# Designing a minibinder against a Roseimicrobium SCP2 domain protein

Our target was the SCP2 sterol-binding domain-containing protein from Roseimicrobium.

Target sequence: MSIFDNAISAGVKMAVNQMLADIGSISQLHLDIKAKTVTATVELVGEVSPIDFQVGKYELGKKDDGVYITLKEITCSREWLQKAVQKFEPEPTIKLPDKLASAVSFAGMVQ

Starting binder: SRELVNKLIEVATIIIKNSKDPEVVKAATVIKLVLEFAQDKGYEIDKKDLKEIVEDLAEEVKDEPEEIKEAVKELKKLA

Computed backbone of the complex, before any changes:
């Protein structure tokens, strides 16, 4: 486990919580830098129980305008949602906010 | 807590300026950038996450000079 895992995980959790806005929140997120995996527990408005997500592999890449993360091998504990992800956006690529991009770069996570 | 975030950024800055260990400097820099991201956006950081970050920093600096170790020790009292 890298010393950076908790700090980077906190940053990613904050960013994703902002993206979820009023439709849900993340109660737990762990990014494993060595394994290149993410686990998260998401609570959606109107749902009785939490949804567990796993990213089997993430990839970080630098482009002209910033750092991007691609999420691969996404699974979750709700079959309908896992099928929707696989049908519509199986490997999403997301631009990191600038300060978070700087943090992951300093952590040596970007090639 | 905004007070803990401000203090942690302050302590991380002291570490960056004064530590001779590249790994310690890198850890403090990453922490500072994540916390500044939170402040820039007005995000609240979960108290549990802050406590984990402070505990990780305390372990990272355990072999540093007393000035650095004392700064982090004061920080743990706030967490």
């Amino acid at each position: 486990m890298s010393i950076f895992d908790n700090a980077i995980s906190a940053g990613v959790k904050m960013a994703v919580n902002q993206m979820l806005a009023d439709i849900g929140s993340i109660s737990q997120l762990h990014l494993d830098i060595k394994a290149k995996t993410v686990t998260a527990t998401v609570e959606l408005v109107g749902e009785v129980s939490p949804i567990d997500f796993q990213v089997g592999k993430y990839e970080l890449g630098k482009k002209d305008d910033g750092v991007y993360i691609t999420l691969k091998e996404i699974t979750c504990s709700r079959e309908w949602l896992q099928k929707a992800v696989q049908k519509f956006e199986p490997e999403p690529t997301i631009k990191l906010p600038d300060k978070l991009a700087s943090a992951v770069s300093f952590a040596g996570m970007v090639q | 807590s905004r007070e803990l975030v401000n203090k942690l950024i302050e302590v991380a800055t002291i570490i960056i300026k004064n530590s001779k260990d590249p790994e310690v400097v890198k850890a403090a820099t990453v922490i500072k950038l994540v916390l500044e991201f939170a402040q820039d956006k007005g995000y609240e950081i979960d108290k549990k996450d802050l406590k984990e970050i402070v505990e990780d920093l305390a372990e990272e600096v355990k072999d540093e000079p007393e000035e650095i170790k004392e700064a982090v020790k004061e920080l743990k009292k706030l967490a």

None of these binders was made or tested, so every structure and binding effect is a prediction.

## The charged contacts and the end of helix 2

We began with Glu36→Pro in the binder, which, from what the model said, likely diminished binding severely. Glu36, in helix 2, had rested against the target's Lys99 and formed a salt bridge with it. With proline there, the complex could not be placed reliably at all. Proline has neither a charge nor a backbone amide hydrogen, so it may have disturbed the helix as well as removing the ion pair. The starting design remained our reference.

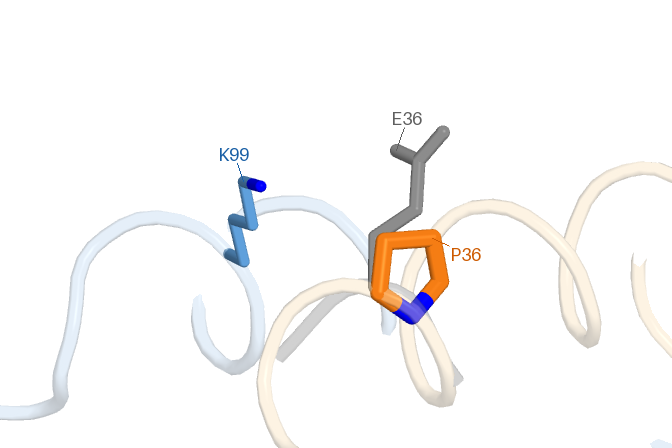
Glu36→Pro beside the target's Lys99, with the old side chain in gray, the new one in orange and target residues in blue. In every panel, a dashed line is a polar contact in that particular model; the discussion ignores those that don't recur across predictions.

Round two was Asp46→Glu, and binding was expected to decrease relative to the reference. This loop residue formed a salt bridge with the target's Lys13 both before and after, so the contacts did not explain the loss. Perhaps the longer, more flexible glutamate cost more to hold in place.

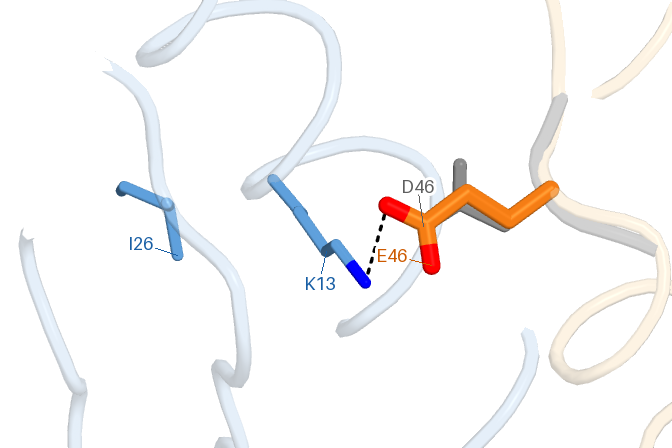
Asp46→Glu with the target's Lys13 and Ile26.

Next came Glu36→Gln/Glu60→His, which, put simply, was predicted to make the binder stick less tightly. Gln36 still lay against the target's Lys99 but, being neutral, lost the salt bridge. His60, in helix 3, touched the target's Ile3 as the glutamate had, and the binder's Ile31 and Leu57 joined it there. The lost ion pair was a plausible cause, but we could not separate the two substitutions.

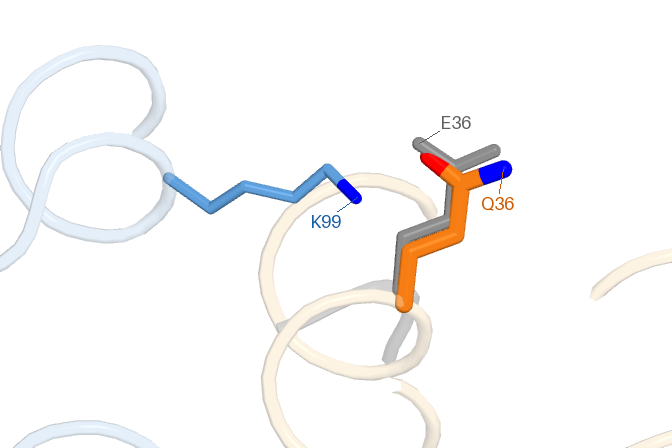
Glu36→Gln next to the target's Lys99.

With Lys41→Asn in place, in round four, the modelled binder appeared to outbind the reference. Neither side chain at this helix 2 position made a lasting contact with the target. Elsewhere, the binder's Ala27 picked up the target's Phe4 and Ile31 picked up Ile3, while Val34 let go of Ala7. Any benefit was presumably indirect, perhaps through how the helix settled. This variant became the reference.

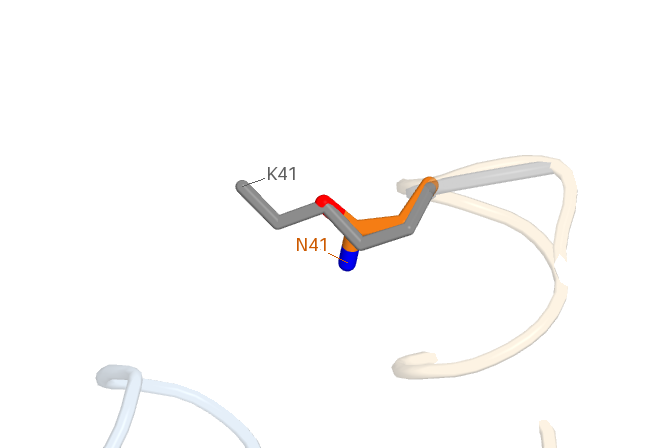
Lys41→Asn, with no target residue near enough to be drawn.

## The face of helix 2 and the following loop

Round five tried Leu33→Val, which, by the model's account, likely diminished binding. In the middle of helix 2, Leu33 had covered the target's Lys99, Ser102, Ala103 and Phe106. Valine kept the others but lost Ser102. It is shorter and, being branched close to the backbone, less suited to a helix, and either property could have mattered.

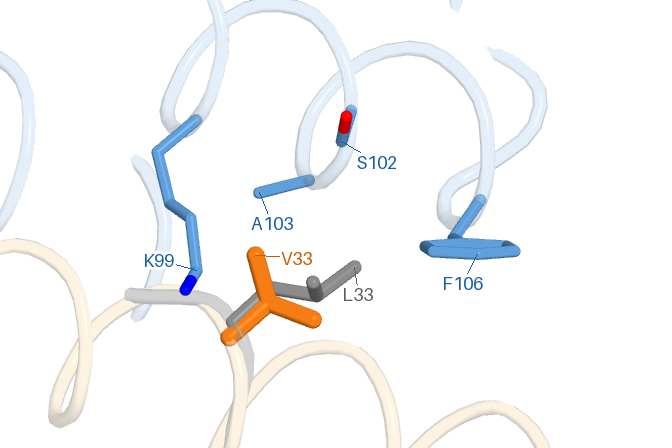
Leu33→Val among the target's Lys99, Ser102, Ala103 and Phe106.

When we considered Tyr43→Leu, binding was expected to increase relative to the reference. Both versions of this loop residue sat against the target's Met14 and Gln18. Around it, the binder's Phe37 gained the target's Leu100 and Ile45 gained Ala10, although Ala27 lost Phe4. A compact aliphatic side chain may have fitted the methionine better than a phenol ring, letting its neighbours draw closer. We carried Leu43 forward alongside Asn41.

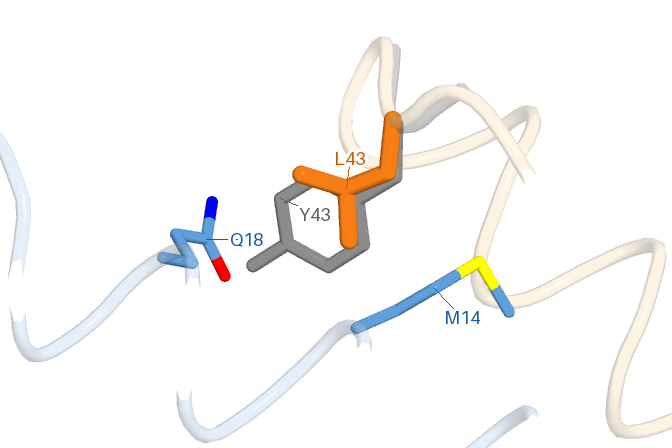
Tyr43→Leu beside the target's Met14 and Gln18.

Round seven, Thr29→Met, was predicted to leave the binder sticking about as tightly as before. Threonine and methionine both leaned from helix 2 onto the target's Phe106. The longer side chain found no new partner, which suggested that threonine already supplied what this spot could use. We kept Thr29.

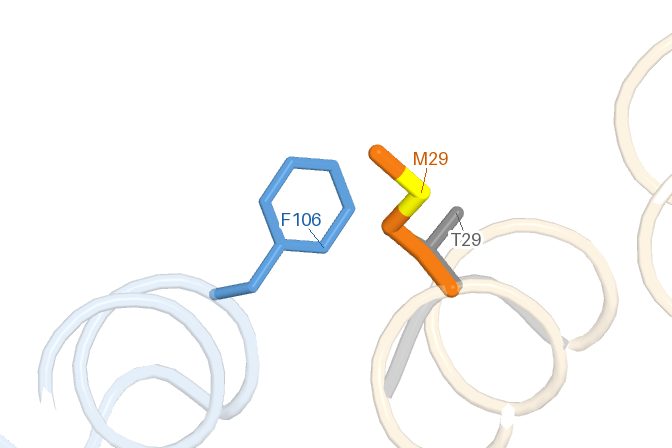
Thr29→Met against the target's Phe106.

With Leu33→Glu, the modelled binder appeared to match the reference, which stayed as it was. In that reference, Leu33 touched the target's Ser102 and Ala103. Glutamate kept these, reached Phe106 and formed a salt bridge with Lys99, but the binder's Asp40 lost its own bridge to that lysine. It looked as though one acid had simply taken over from another.

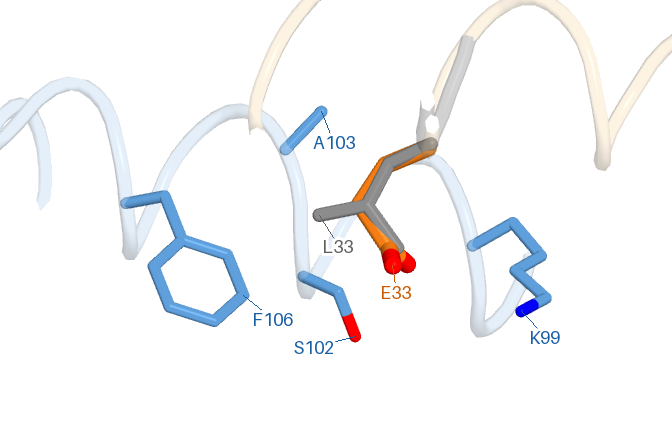
Leu33→Glu with the target's Lys99, Ser102, Ala103 and Phe106.

Round nine brought Glu44→Gly, and from what the model said, it likely had little effect on binding. This loop position only grazed the target's Met14, with or without a side chain. The binder's neighbouring Ile45 lost the target's Ala10, at no evident cost. The glutamate seemed to contribute little, but nothing was gained by removing it, and it stayed.

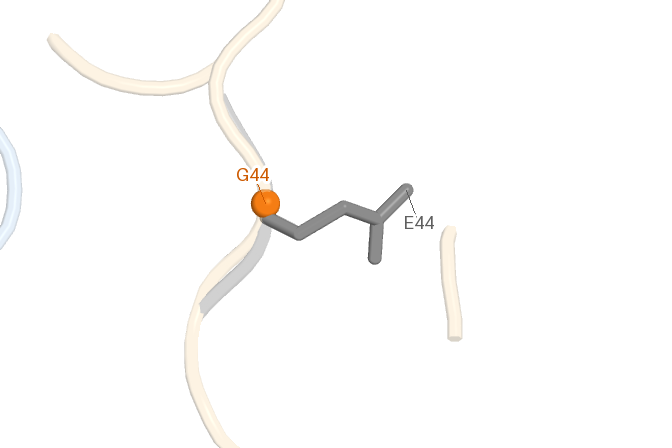
Glu44→Gly, with no target residue within drawing range.

Once Leu43→Lys was considered, binding was expected to fall far below the reference. Lysine stayed against the target's Gln18 but left Met14, and the contacts of the binder's Phe37 with Leu100 and Ile45 with Ala10 disappeared. A new hydrogen bond from Asn41 to the target's Gln18, and Val34's return to Ala7, did not compensate. Taken with tyrosine and leucine, this suggested that position 43 needed to cover Met14 with nonpolar surface, a job for which a charged side chain was poorly suited.

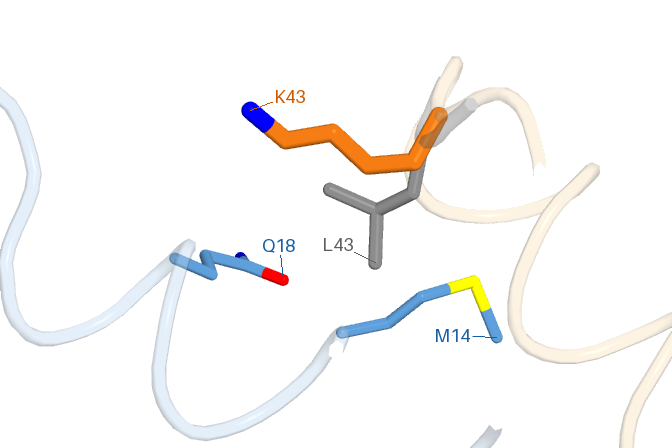
Leu43→Lys near the target's Met14 and Gln18.

In round eleven, Leu33→Phe was predicted to make the binder stick much as before, so leucine stayed. The ring kept the contacts with the target's Ser102 and Ala103 and added Phe106, without a clear reward. Leucine, glutamate and phenylalanine had all reached Ser102 and fared alike, whereas valine had not. Reach or helix compatibility therefore seemed more important here than polarity.

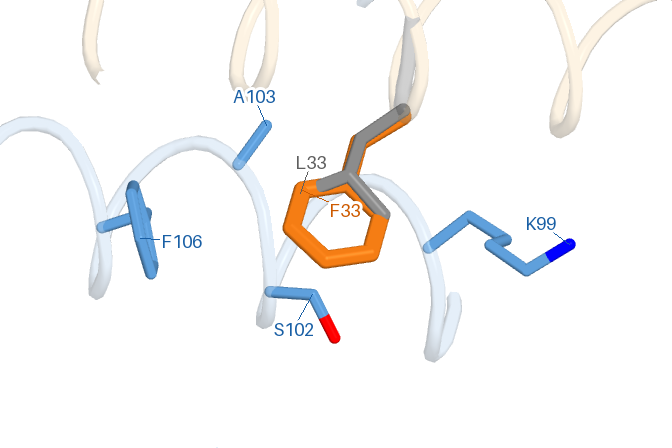
Leu33→Phe beside the target's Lys99, Ser102, Ala103 and Phe106.

With Val34→Pro in helix 2, the binder appeared, in the prediction, to keep level with the reference. Valine had only brushed the target's Ala7, Gly11, Met14, Leu100 and Ala103, while proline pressed against Leu100 and Ala103. The binder's Glu52 and Ile53 gained the target's Asn6, as Ala27 lost Ile3 and Ile45 lost Ala10. Closer local packing may have offset the usual cost of proline in a helix, in contrast to position 36. We did not adopt it.

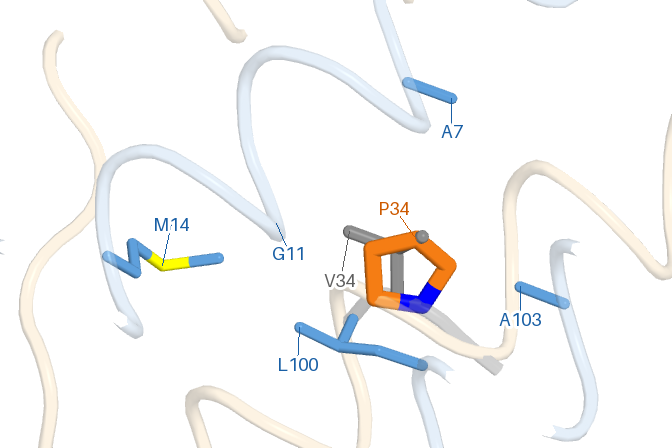
Val34→Pro among the target's Ala7, Gly11, Met14, Leu100 and Ala103.

Round thirteen combined Val34→Ala/Glu44→Arg, which, according to the model, likely diminished binding sharply. Ala34 made only glancing contact with the target's Ala7, Met14 and Leu100, and no longer reached Gly11 or Ala103. Arg44 skimmed Met14 as glutamate had. The binder's Ile53 gained the target's Asn6, and Ile45 lost Ala10. These small shifts hardly explained so large a drop. A gap at position 34 or the charge reversal at 44 might have been responsible, but neither was tried alone.

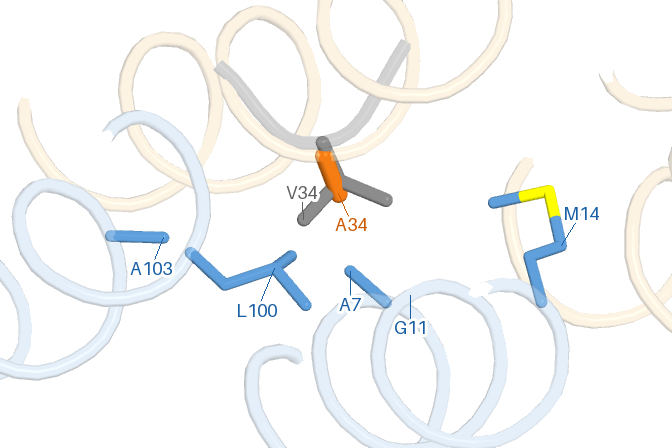
Val34→Ala with the target's Ala7, Gly11, Met14, Leu100 and Ala103.

## Around the target's Ile3, Phe4 and Ala7

Turning to Lys26→Arg/Ala27→Leu, early in helix 2, we found that binding was expected to increase relative to the reference. Lys26 had lain against the target's Phe4 and Phe106. Arginine kept Phe4 and hydrogen-bonded to the backbone of Phe106 and Ala107, at the end of a target helix, where exposed carbonyls can welcome a guanidinium group. Leu27 extended alanine's contact with the target's Ile3 to include Phe4. The binder's Val30 also gained Ala103 and Glu52 gained Asn6, while Asp56 lost Ile3. Either substitution could have helped, and both entered the new reference.

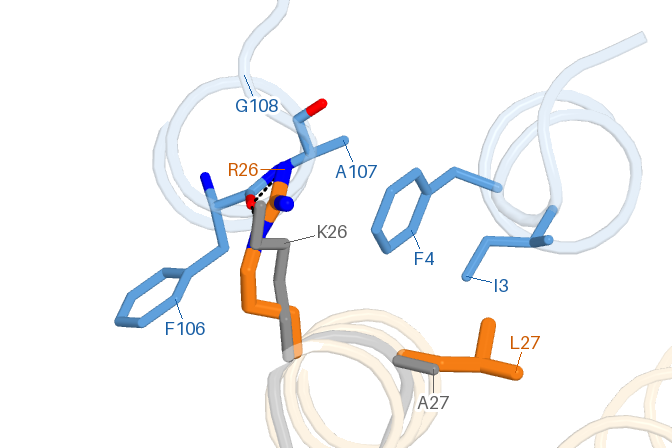
Lys26→Arg/Ala27→Leu with the target's Ile3, Phe4, Phe106, Ala107 and Gly108.

Round fifteen, Leu33→Phe/Ile53→Glu, was predicted to make the binder stick far less tightly. Phe33 touched the target's Ser102, Ala103 and Phe106 just as leucine had, but position 53, in helix 3, moved from the target's Ala7 to Ile3, and the whole binder shifted. Its Arg26 traded Phe4 for Phe106, and Val34 took over Ile3 and Phe4 from Leu27. Since Phe33 alone had been neutral in an earlier reference, the likelier cause was a carboxylate facing the nonpolar Ala7.

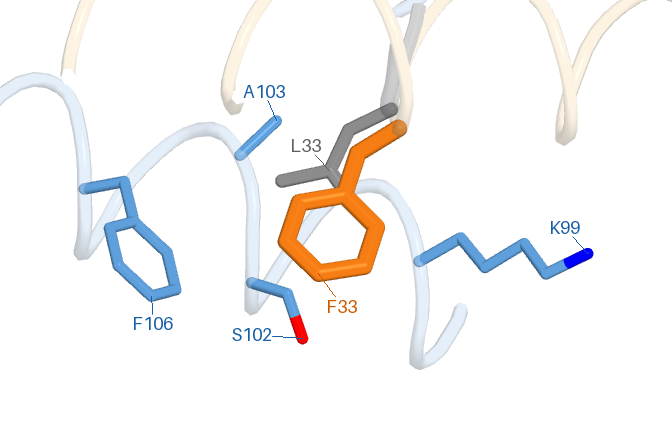
Leu33→Phe with the target's Lys99, Ser102, Ala103 and Phe106, the old binder laid onto the new pose.

With Leu27→Ile in place, the modelled binder appeared to match the reference. Both isomers nestled against the target's Ile3 and Phe4, so this hydrophobic patch seemed indifferent to where the side chain branched. We kept leucine.

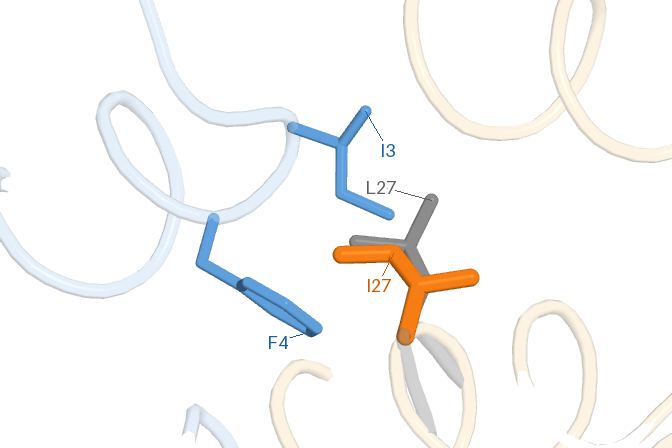
Leu27→Ile against the target's Ile3 and Phe4.

Round seventeen restored two starting residues, Leu27→Ala/Leu43→Tyr, and from what the model said, this likely diminished binding. Ala27 still touched the target's Ile3 and Phe4, and Tyr43 still touched Met14 and Gln18. However, the binder's Val30, Glu36 and Phe37 lost their packing against Ala103, Lys99 and Leu100, respectively, while Arg26 gained Phe106, and Ile31 and Asp56 gained Ile3. The result agreed with the earlier preference for leucine at 43, so it could not tell us what Leu27 contributed by itself.

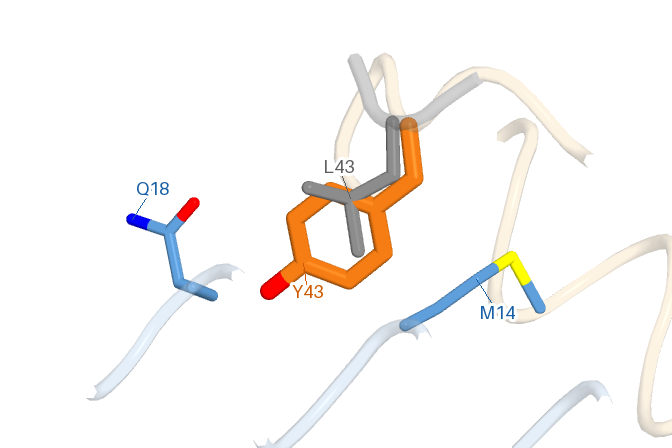
Leu43→Tyr beside the target's Met14 and Gln18.

Once Glu23→Lys/Ala38→Leu was considered, binding was expected to drop steeply relative to the reference. Both positions lay in helix 2. Glu23 had been only lightly in touch with the target's Ile3 and Phe4, and lysine made no persistent contact. Ala38 had sat against the target's Met14, whereas leucine met Ala7 instead. The binder's Ile45 also lost Met14, and Glu52 lost Asn6. Crowding by the larger side chain was a reasonable guess, though the charge reversal could have played a part.

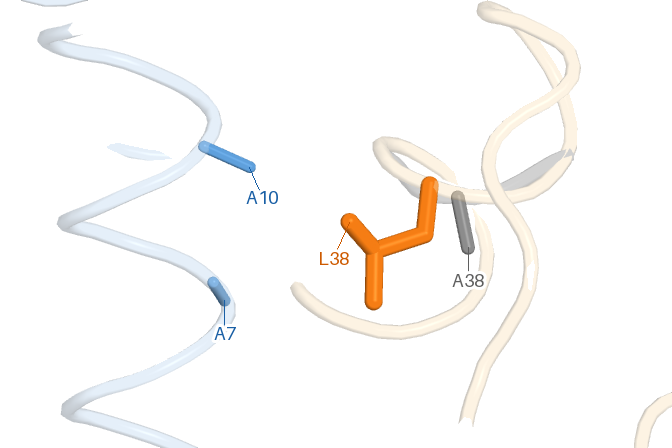
Ala38→Leu with the target's Ala7 and Ala10, the old binder laid onto the new pose.

## The interface as a whole

The best design came from round fourteen and carried Lys26→Arg/Ala27→Leu/Lys41→Asn/Tyr43→Leu. It was predicted to bind far better than the start, with a confidently modelled interface.

Final binder: SRELVNKLIEVATIIIKNSKDPEVVRLATVIKLVLEFAQDNGLEIDKKDLKEIVEDLAEEVKDEPEEIKEAVKELKKLA

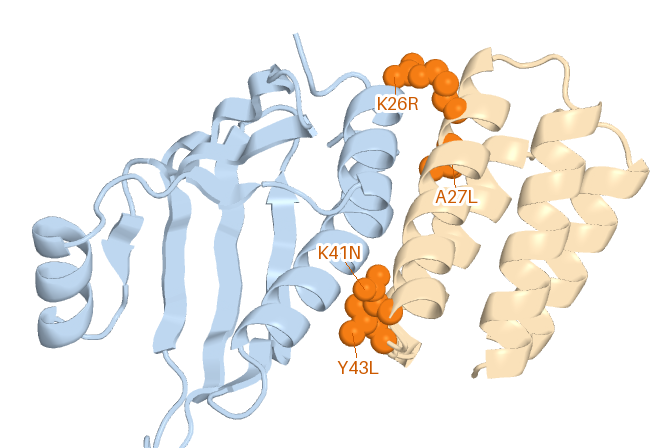
The final complex, with the target in pale blue, the binder in pale orange and the side chains that differ from the start as orange spheres.

So what did this target want? The predictions favored a largely nonpolar face on helix 2. Val30 lay among the target's Phe4, Ile8, Ala103, Phe106 and Ala107, and Phe37 among Met14, Ala15, Pro97 and Leu100, although neither was varied. Between them, position 33 accepted leucine, phenylalanine or glutamate. Near the target's Ile3 and Phe4, the favored pairing was arginine at 26, bonding to the target's backbone, with leucine or isoleucine at 27.

Over the target's Met14, the predictions favored leucine at 43, beside Ile45 and the small Ala38. Asparagine was preferred to lysine at 41, for reasons that remained unclear. Helix 3 supplied the nonpolar Ile53 against the target's Ala7 and a hydrogen bond from Asp56 to Asn6. Acids completed the interface: Glu36 and Asp40 paired with the target's Lys99, and Asp46 and Asp49 with Lys13.

The predictions argued against proline at 36, lysine at 43, valine at 33 and glutamate at 46. More tentatively, because these substitutions came in pairs, they discouraged charge at 53, bulk at 38, a smaller side chain at 34 and loss of the acid at 36.